Side-chain changes in a nanobody against a bacterial DUF523 protein

Our target is a bacterial protein containing a DUF523 domain, and our binder is a nanobody of 126 residues. The structures and binding effects we discuss are all model predictions, and experiments could tell a different story.

Target: MKKFLLSTCLAGENVRYDGGNNKIENAAFQRLVDAGLAVTACPEVDAGLSAPRRPCEIKGEGGGCAVLEGRAEVYGDDGQHLTEPFVKGAHMTLAKARENGCAAALLKHRSPSCGSTLIYDGTFSGVKIIGKGVTAALLAANGIRLFSEETLEEFLKYMEE

Starting nanobody: EVQLQASGGGLVQAGGSLRLSCAASGRTSSSSLMAWFRQAPGKEREFVTAIQRYTGETSYTDSVKGRFTISRDNAKNTVYLEMNSLKPEDTAVYYCATGRPYLTVDSLGEDDYDYWGQGTQVTVSS

Modelled complex:
Amino acid sequence: MKKFLLSTCLAGENVRYDGGNNKIENAAFQRLVDAGLAVTACPEVDAGLSAPRRPCEIKGEGGGCAVLEGRAEVYGDDGQHLTEPFVKGAHMTLAKARENGCAAALLKHRSPSCGSTLIYDGTFSGVKIIGKGVTAALLAANGIRLFSEETLEEFLKYMEE
Amino acid sequence: EVQLQASGGGLVQAGGSLRLSCAASGRTSSSSLMAWFRQAPGKEREFVTAIQRYTGETSYTDSVKGRFTISRDNAKNTVYLEMNSLKPEDTAVYYCATGRPYLTVDSLGEDDYDYWGQGTQVTVSS
């Protein structure tokens, strides 16, 4: 049996910045969760940020990789500097994945923590760019394969191996 | 652009204890993995211990397990090395170092560490 990392909001927990969730309503996926294979993480809440909270975006080129390398920063739409909790949450999530033997992660798309392919551009204007969130970047750099709710079918095929 | 300041070395009798400190300043958000290395006279620098400052995960080289404890104080951006039951073979210059942002506590090679403090001498008399 192979365990996988799961963004907590995709499991149905109310950890989104607005206090909601993104529960996946798919029977095959739910069977994996019911079998105890999902290891949940919300990097932002796990690092001590509240739900609800102000929306956050990465400012600077390079996405989550640049944040980890100190070349970009994370801010809330109120100007609060949030790089430290985002980096802390990323490392807490990687440690959880390692402790549980997770080789794959199913992450919330477009999140500044968990976005696997697209993130917002830091202008709080709805503009998306290619890049990874801070946690997604750290997991990928450590060999963890990334999926999102938008690639759920690919994830389910991966889990059948 | 991280600066590291190691301190706390000294002369101690075998069986004694010392506590080393390593304070970090500058761009510390990219310096999540902190380690101690040591270099005995005539030997290459070797890994002693590391701590992930955000998670508290640690690793130790076998020769110091059970005797040395690494810890952190993130409010002060400082890591500590408590050295107990010291032996003459622990005599070395001890260096603190910070790792590249993607590394885990299993990163034992000095090439994985970009920023180094000045050493502090530990001498254990028999």

Residues are numbered sequentially along each chain, without an antibody numbering scheme. The site on the target is mostly helical. One stretch carries Glu84, Val87, Lys88, His91, Met92, Ala95 and Arg98, and faces the nanobody's CDR2 loop. Nearby, Cys65, Leu68, Glu69, Leu138, Ala141 and Asn142 form a patch for CDR3, which also reaches Arg98. CDR1 meets His91 and the loop residue Gly70.

Each trial changes the baseline, meaning the best design so far. The residues we change always belong to the nanobody.

Trial 1. We begin with Asp106Tyr in CDR3, where the aspartate forms a salt bridge with the target's Arg98. The change is predicted to be very damaging, and the nanobody can no longer be placed reliably on the target. Tyrosine is bulky and neutral, so the likely cause is the lost charge pairing, crowding, or both.

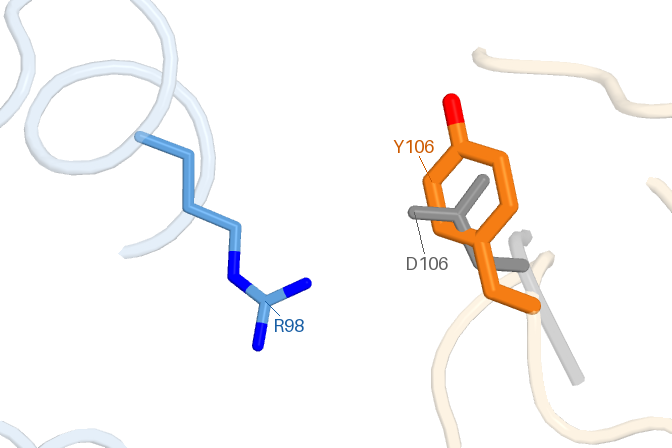
Asp106Tyr beside Arg98, with the old side chain in gray, the new one in orange and the target in blue. In every panel, a dashed line is a polar contact in that particular model; the text counts only contacts that most of the models share.

Trial 2. Tyr102Leu and Asp106Ser come together in CDR3. Tyr102 lies against the target's Leu68, Glu69 and Ala141. It hydrogen-bonds to Glu69 and the Cys65 backbone, and through its own backbone to Asn142. Asp106 pairs with Arg98. This variant badly underperforms in silico, with no dependable binding mode. Losing the salt bridge might be enough to explain that, so we cannot judge the leucine separately.

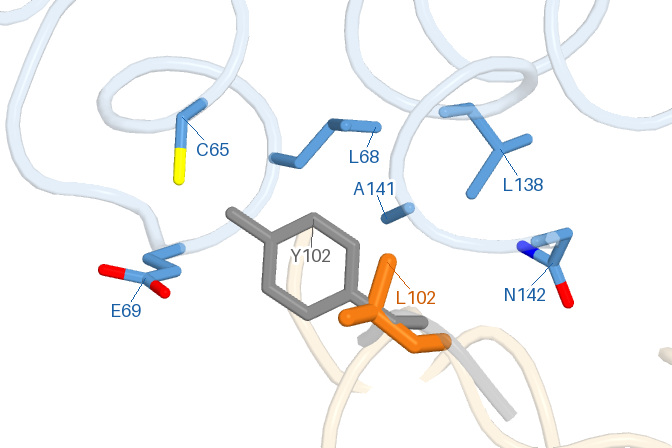
Tyr102Leu with the target's Cys65, Leu68, Glu69, Leu138, Ala141 and Asn142.

Trial 3. Pro101Gly replaces a CDR3 proline that rests on the target's Leu68 and Glu69. The predicted effect is strongly negative, and the arrangement of the complex becomes uncertain. Proline offers a nonpolar ring and restrains the backbone. Glycine does neither, so the change probably removes a contact surface and loosens the loop.

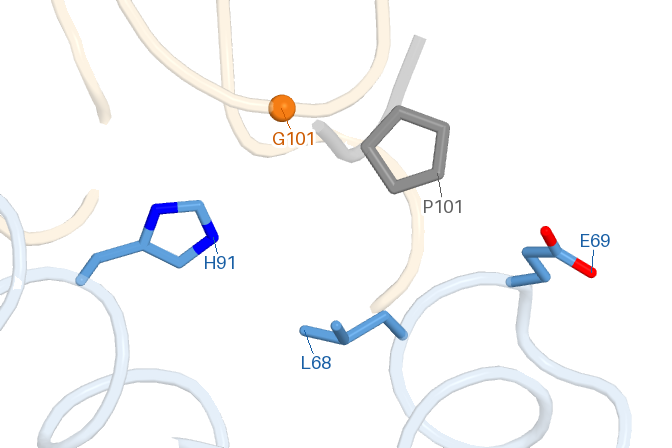
Pro101Gly laid onto the baseline's pose, near the target's Leu68, Glu69 and His91.

Trial 4. Now we combine Tyr54Asp with Tyr102Val. Tyr54, in CDR2, lies along the target's Glu84, Val87, Lys88 and His91 and hydrogen-bonds to Glu84, while Tyr102 occupies the patch around Leu68 and Ala141. We expect a much weaker binder, and no trustworthy pose emerges. An aspartate near Glu84 could be repelled, but with both rings gone the blame cannot be assigned.

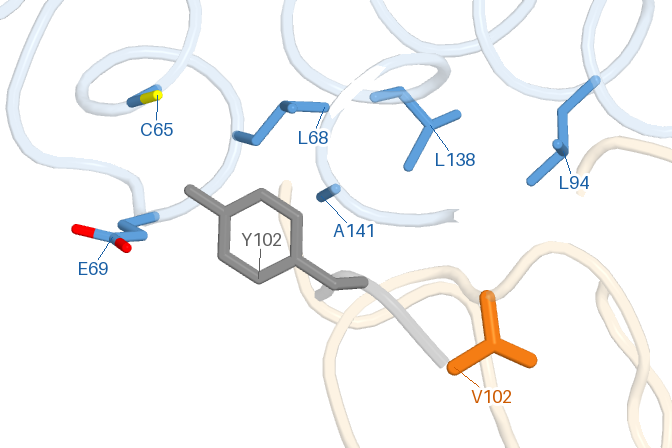
Tyr102Val laid onto the baseline's pose, with the target's Cys65, Leu68, Glu69, Leu94, Leu138 and Ala141.

Trial 5. Arg27Asp is paired with Tyr54Gln. Arg27, in CDR1, touches the target's Gly70, and Tyr54 covers the helix from Glu84 to His91. The pair is far inferior by the score, and its position on the target is unresolved. Glutamine lacks tyrosine's broad, flat face, and Asp27 brings negative charge toward the target's acidic Glu69 and Glu73. Either could be responsible.

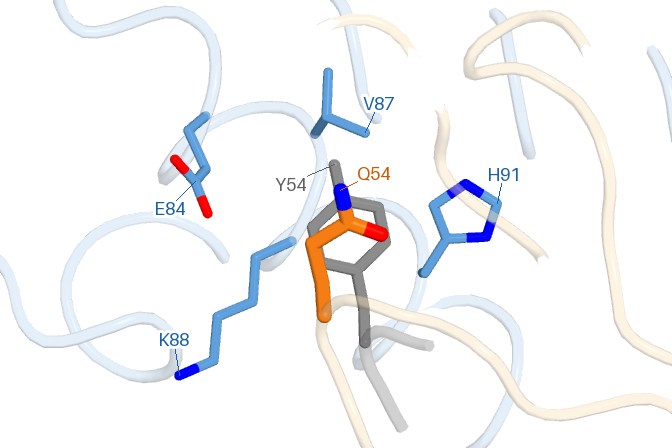
Tyr54Gln with the target's Glu84, Val87, Lys88 and His91.

Trial 6. Leu108Val and Asp114Asn alter CDR3 residues that have no lasting contact with the target. Together they are predicted to be advantageous, and the variant becomes our baseline. The new residues also stay clear of the target, and the nanobody's Ser32 loses some close contact with His91. The contacts do not explain the gain. A shift in loop shape or overall charge is possible, and neither change can be credited alone.

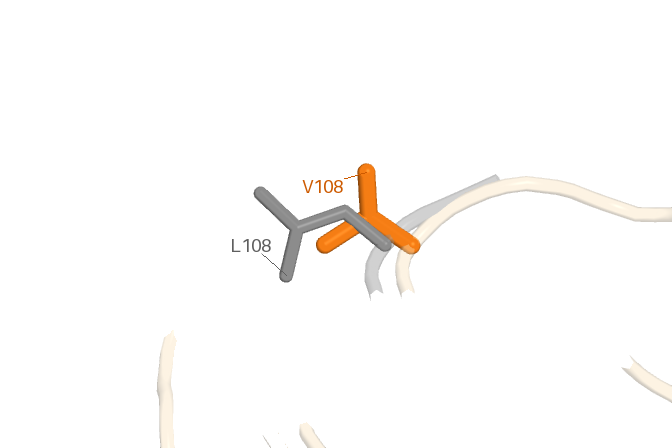
Leu108Val, with no target residue near enough to be drawn.

Trial 7. Asp111Glu lengthens an acidic CDR3 side chain that does not engage the target. The change is predicted to be tolerated, with about the same result as the baseline, which we keep. Glu111 finds no regular partner on the target either. Presumably there is room here for an extra methylene group when the charge is preserved.

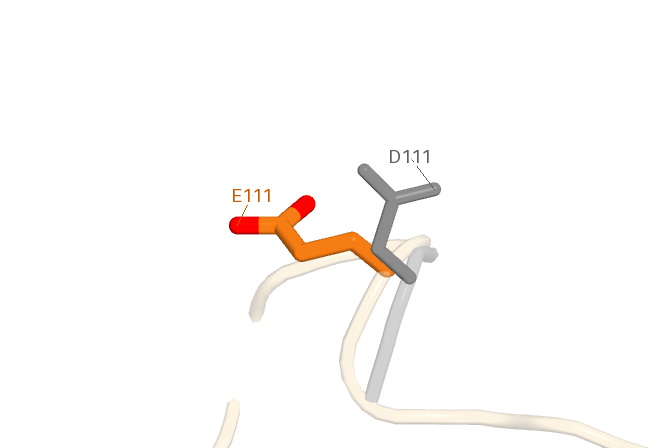
Asp111Glu, with no target residue within drawing range.

Trial 8. With Asp106Gln we return to the aspartate that pairs with the target's Arg98. This time the variant is expected to be a far weaker binder. Gln106 holds no stable contact with the target, although the nanobody's Ser32 settles back against His91. An amide can accept hydrogen bonds, but apparently that is a poor substitute for a carboxylate facing arginine.

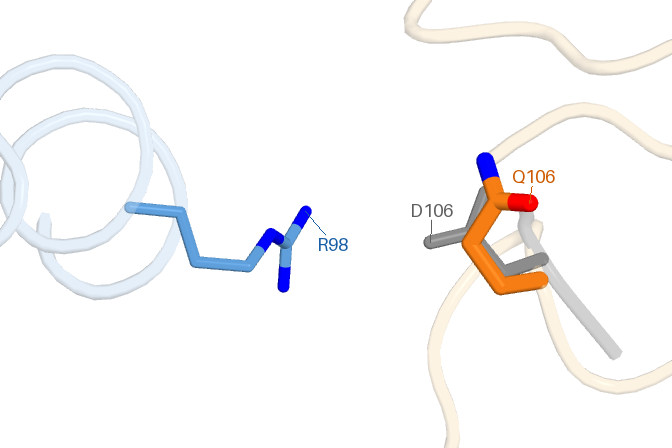
Asp106Gln beside the target's Arg98.

Trial 9. Thr55Lys changes a CDR2 threonine nestled against the target's His91, Met92 and Ala95. The variant underperforms by a wide margin in silico, and we get no reliable picture of the complex. A long, charged side chain probably fits badly on this close, partly nonpolar surface, and the target's Arg98 nearby may repel it.

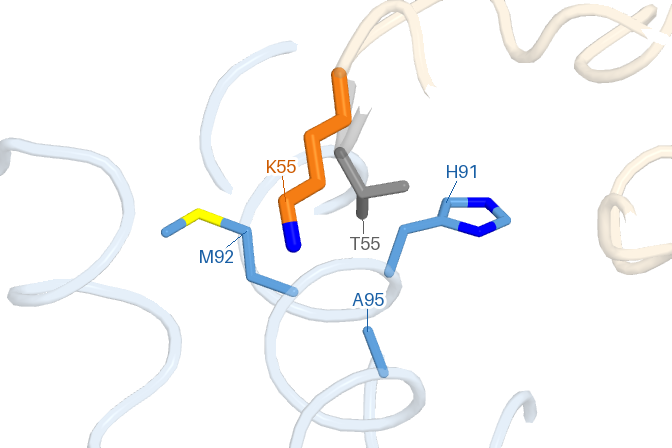
Thr55Lys with the target's His91, Met92 and Ala95.

Trial 10. In CDR1, Ser30Met replaces a serine that touches the target's Glu69 in the current baseline. The predicted effect is roughly neutral, so the baseline stands. Methionine reaches both Glu69 and Gly70, and the nanobody's Ser32 regains its close contact with His91. Touching more of the target need not help, perhaps because this polar edge offers methionine little to bury itself in.

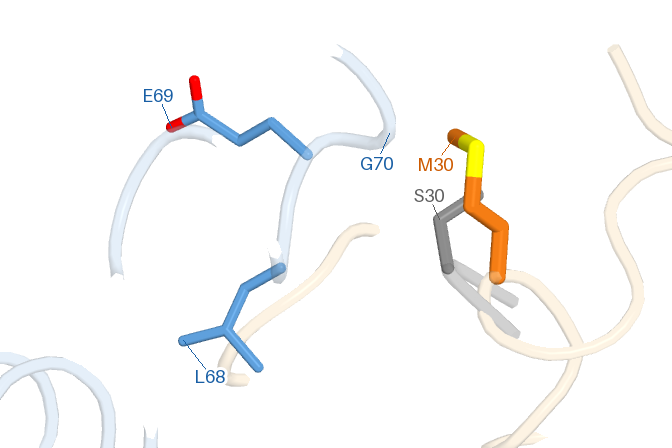
Ser30Met near the target's Leu68, Glu69 and Gly70.

Trial 11. Asp106His puts an imidazole ring in place of the carboxylate that meets the target's Arg98. By the score, the result is greatly inferior, and its docking is uncertain. Histidine is ordinarily neutral or positive, so, like tyrosine and glutamine, it probably fails to supply the charge that complements arginine.

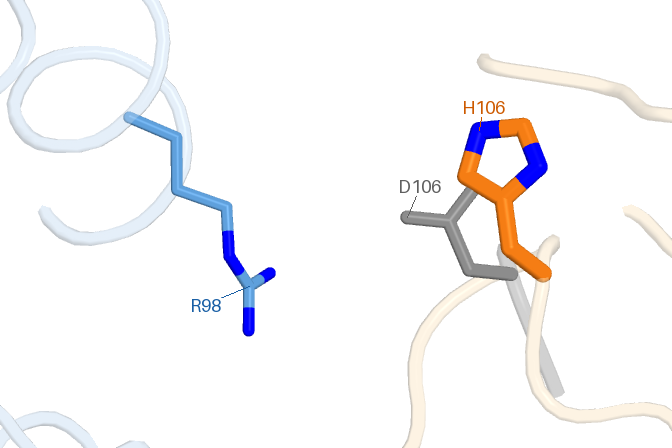
Asp106His beside the target's Arg98.

Trial 12. Tyr102Ala removes the ring that, in this baseline, contacts the target's Leu68, Glu69, Leu138 and Ala141, along with the side-chain hydrogen bonds to Glu69 and the Cys65 backbone. The change is predicted to be tolerated, about level with the baseline, and is not carried forward. Ala102 keeps only its backbone hydrogen bond to Asn142, while the nanobody's Ser32 again leans on His91. So the tyrosine side chain seems to add little on balance. That casts suspicion on the accompanying changes in trials 2 and 4, though branched leucine and valine might behave differently from alanine.

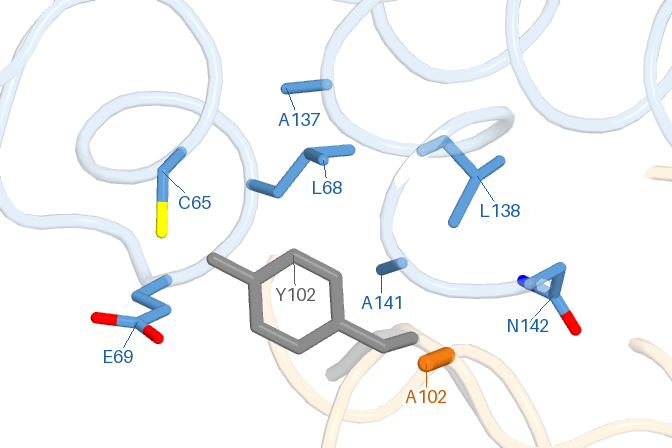
Tyr102Ala with the target's Cys65, Leu68, Glu69, Ala137, Leu138, Ala141 and Asn142.

Trial 13. Asp106Asn keeps nearly the same shape at the salt bridge with the target's Arg98, but removes the charge. It is predicted to be severely damaging. Asn106 makes no persistent contact with the target, and renewed contact between the nanobody's Ser32 and His91 does not compensate. Because size hardly changes, this is our cleanest evidence that the negative charge itself matters.

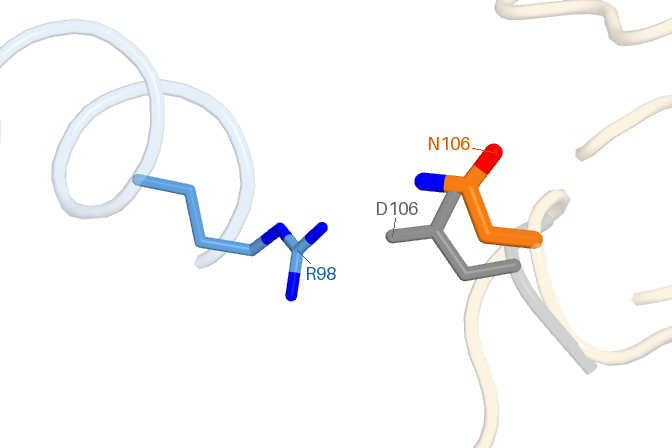
Asp106Asn beside the target's Arg98.

Trial 14. Gln52Leu and Glu57Asn both fall in CDR2. Gln52 touches and hydrogen-bonds to the target's His91, and Glu57 forms another salt bridge with Arg98. Their combined predicted effect is sharply negative. Leu52 still touches His91 but cannot make the hydrogen bond, and Asn57 drops out of the interface. Elsewhere on the nanobody, Thr104 gains a hydrogen bond to Arg98, but Tyr54 loses its bond to Glu84 and its contact with His91, and Pro101 leaves Leu68. These polar partners may help seat the whole nanobody, though we cannot separate their contributions.

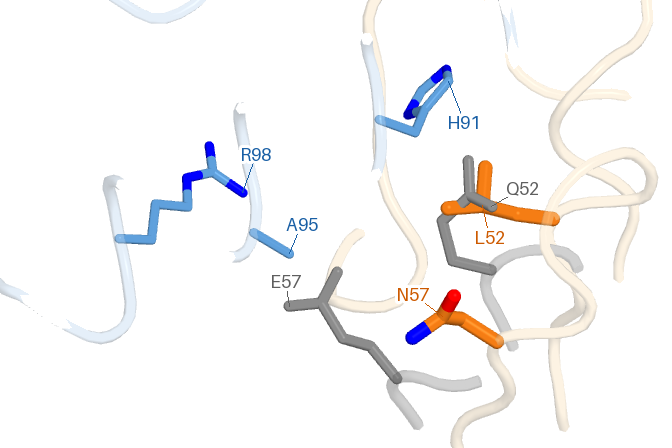
Gln52Leu and Glu57Asn with the target's His91, Ala95 and Arg98.

Trial 15. Tyr54Phe removes just the hydroxyl, which bonds to the target's Glu84, from the ring lying along that helix. The variant is expected to be a weaker binder. Phenylalanine still contacts Glu84, Val87, Lys88 and His91, but the hydrogen bond is gone, as is the salt bridge between the nanobody's Glu57 and Arg98. The hydroxyl may therefore help hold CDR2 in position as well as making its own bond.

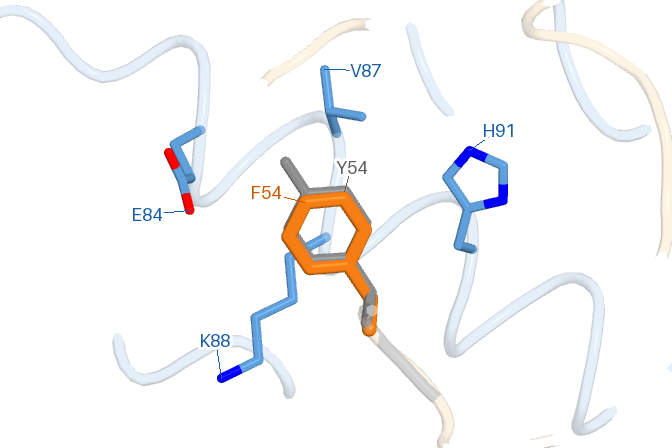
Tyr54Phe with the target's Glu84, Val87, Lys88 and His91.

Trial 16. Arg27Lys exchanges one positive side chain for another in CDR1. In this baseline, the arginine rests against the target's Gly70 and hydrogen-bonds to its backbone. The lysine variant outperforms it in silico and is carried forward. Lys27 keeps the hydrogen bond without the broader contact, and the nanobody's Glu57 now touches Ala95. The slimmer side chain may let the nanobody settle better, but the contacts give only a partial explanation.

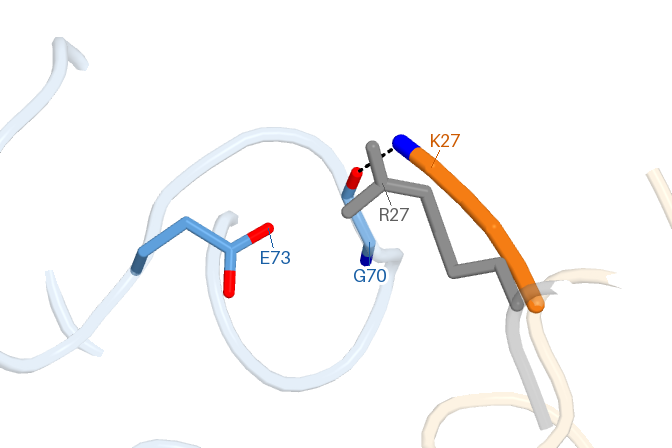
Arg27Lys near the target's Gly70 and Glu73.

Trial 17. Ser29Arg comes with Asp106Asn. Ser29, in CDR1, only grazes the target's Thr83, Glu84 and Val87, while Asp106 pairs with Arg98. We expect this variant to bind much more weakly. Arg29 forms a salt bridge with Glu73, hydrogen-bonds to the Val67 backbone, and lies against Leu68, Gly70 and Val87. But Asn106 merely brushes Arg98, the nanobody's Thr55 and Glu57 leave Ala95, and Tyr102 loses its bond to Cys65. Asp106Asn alone was very damaging in the predictions, so it is the likely cause. Whatever the arginine offers, it does not make up the loss.

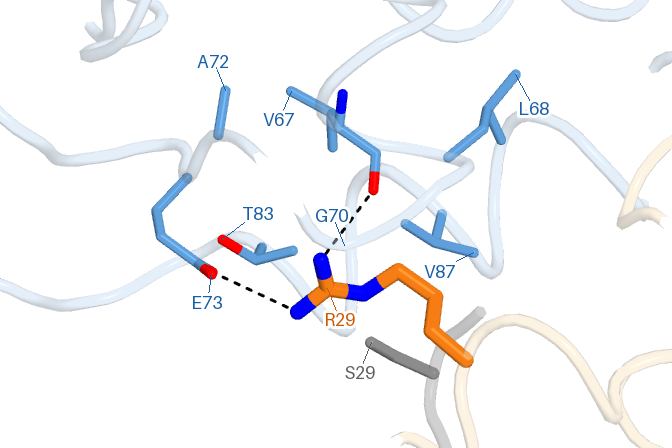
Ser29Arg with the target's Val67, Leu68, Gly70, Ala72, Glu73, Thr83 and Val87.

Trial 18. Tyr102Phe takes the hydroxyl off the ring that sits among the target's Leu68, Glu69, Leu138 and Ala141, where tyrosine bonds to Glu69 and the Cys65 backbone. The variant is superior by the score and becomes the baseline. Phe102 gives up those side-chain bonds, keeps the ring contacts and the backbone bond to Asn142, and now lies against Cys65. In this largely nonpolar patch, the hydroxyl's bonds may not repay the cost of taking it out of water. That would also help explain why alanine could match tyrosine. Notice that the same substitution had the opposite predicted effect at position 54.

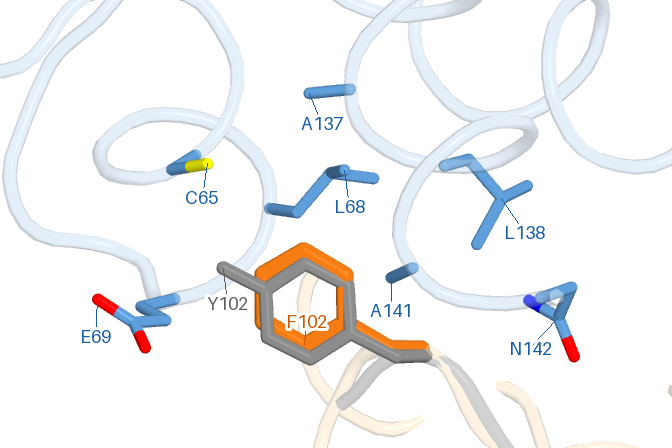
Tyr102Phe with the target's Cys65, Leu68, Glu69, Ala137, Leu138, Ala141 and Asn142.

That variant is the best design overall. It carries Arg27Lys, Tyr102Phe, Leu108Val and Asp114Asn, has a confidently modelled interface, and is expected to be a much stronger binder than the starting nanobody.

Final nanobody: EVQLQASGGGLVQAGGSLRLSCAASGKTSSSSLMAWFRQAPGKEREFVTAIQRYTGETSYTDSVKGRFTISRDNAKNTVYLEMNSLKPEDTAVYYCATGRPFLTVDSVGEDDYNYWGQGTQVTVSS

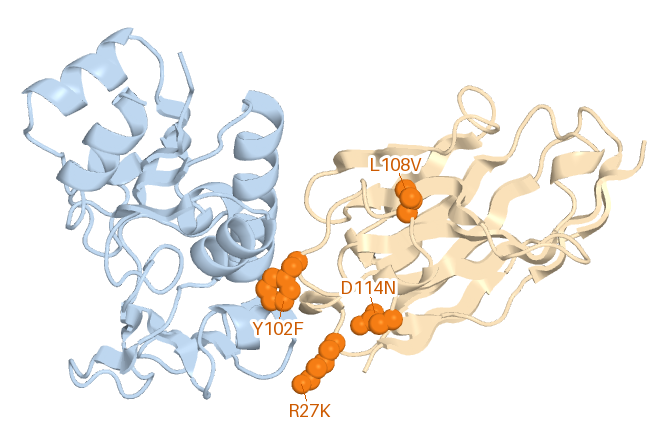
The whole final complex, with the target in pale blue, the nanobody in pale orange and the side chains that differ from the start as orange spheres.

So what does this target want? Most clearly, the predictions favor negative charge facing its Arg98, supplied by the nanobody's Asp106. They also favor keeping Glu57 toward that arginine and Gln52 toward His91, although those were changed only together. Along the same helix, they favor tyrosine at nanobody position 54, with its hydroxyl reaching Glu84, and the compact Thr55 against His91, Met92 and Ala95.

At the target's Leu68 patch, the preference is for a rigid Pro101 followed by a nonpolar ring, Phe102, whose backbone bonds to Asn142. Lysine at position 27 suits the Gly70 backbone, and Val108 with Asn114 is favored as a pair, for reasons the contacts do not reveal.

The predictions argue against neutralizing position 106, putting lysine at 55 or glycine at 101, and removing the hydroxyl at 54. They also caution against counting on new contacts elsewhere to replace the salt bridge between Asp106 and the target's Arg98.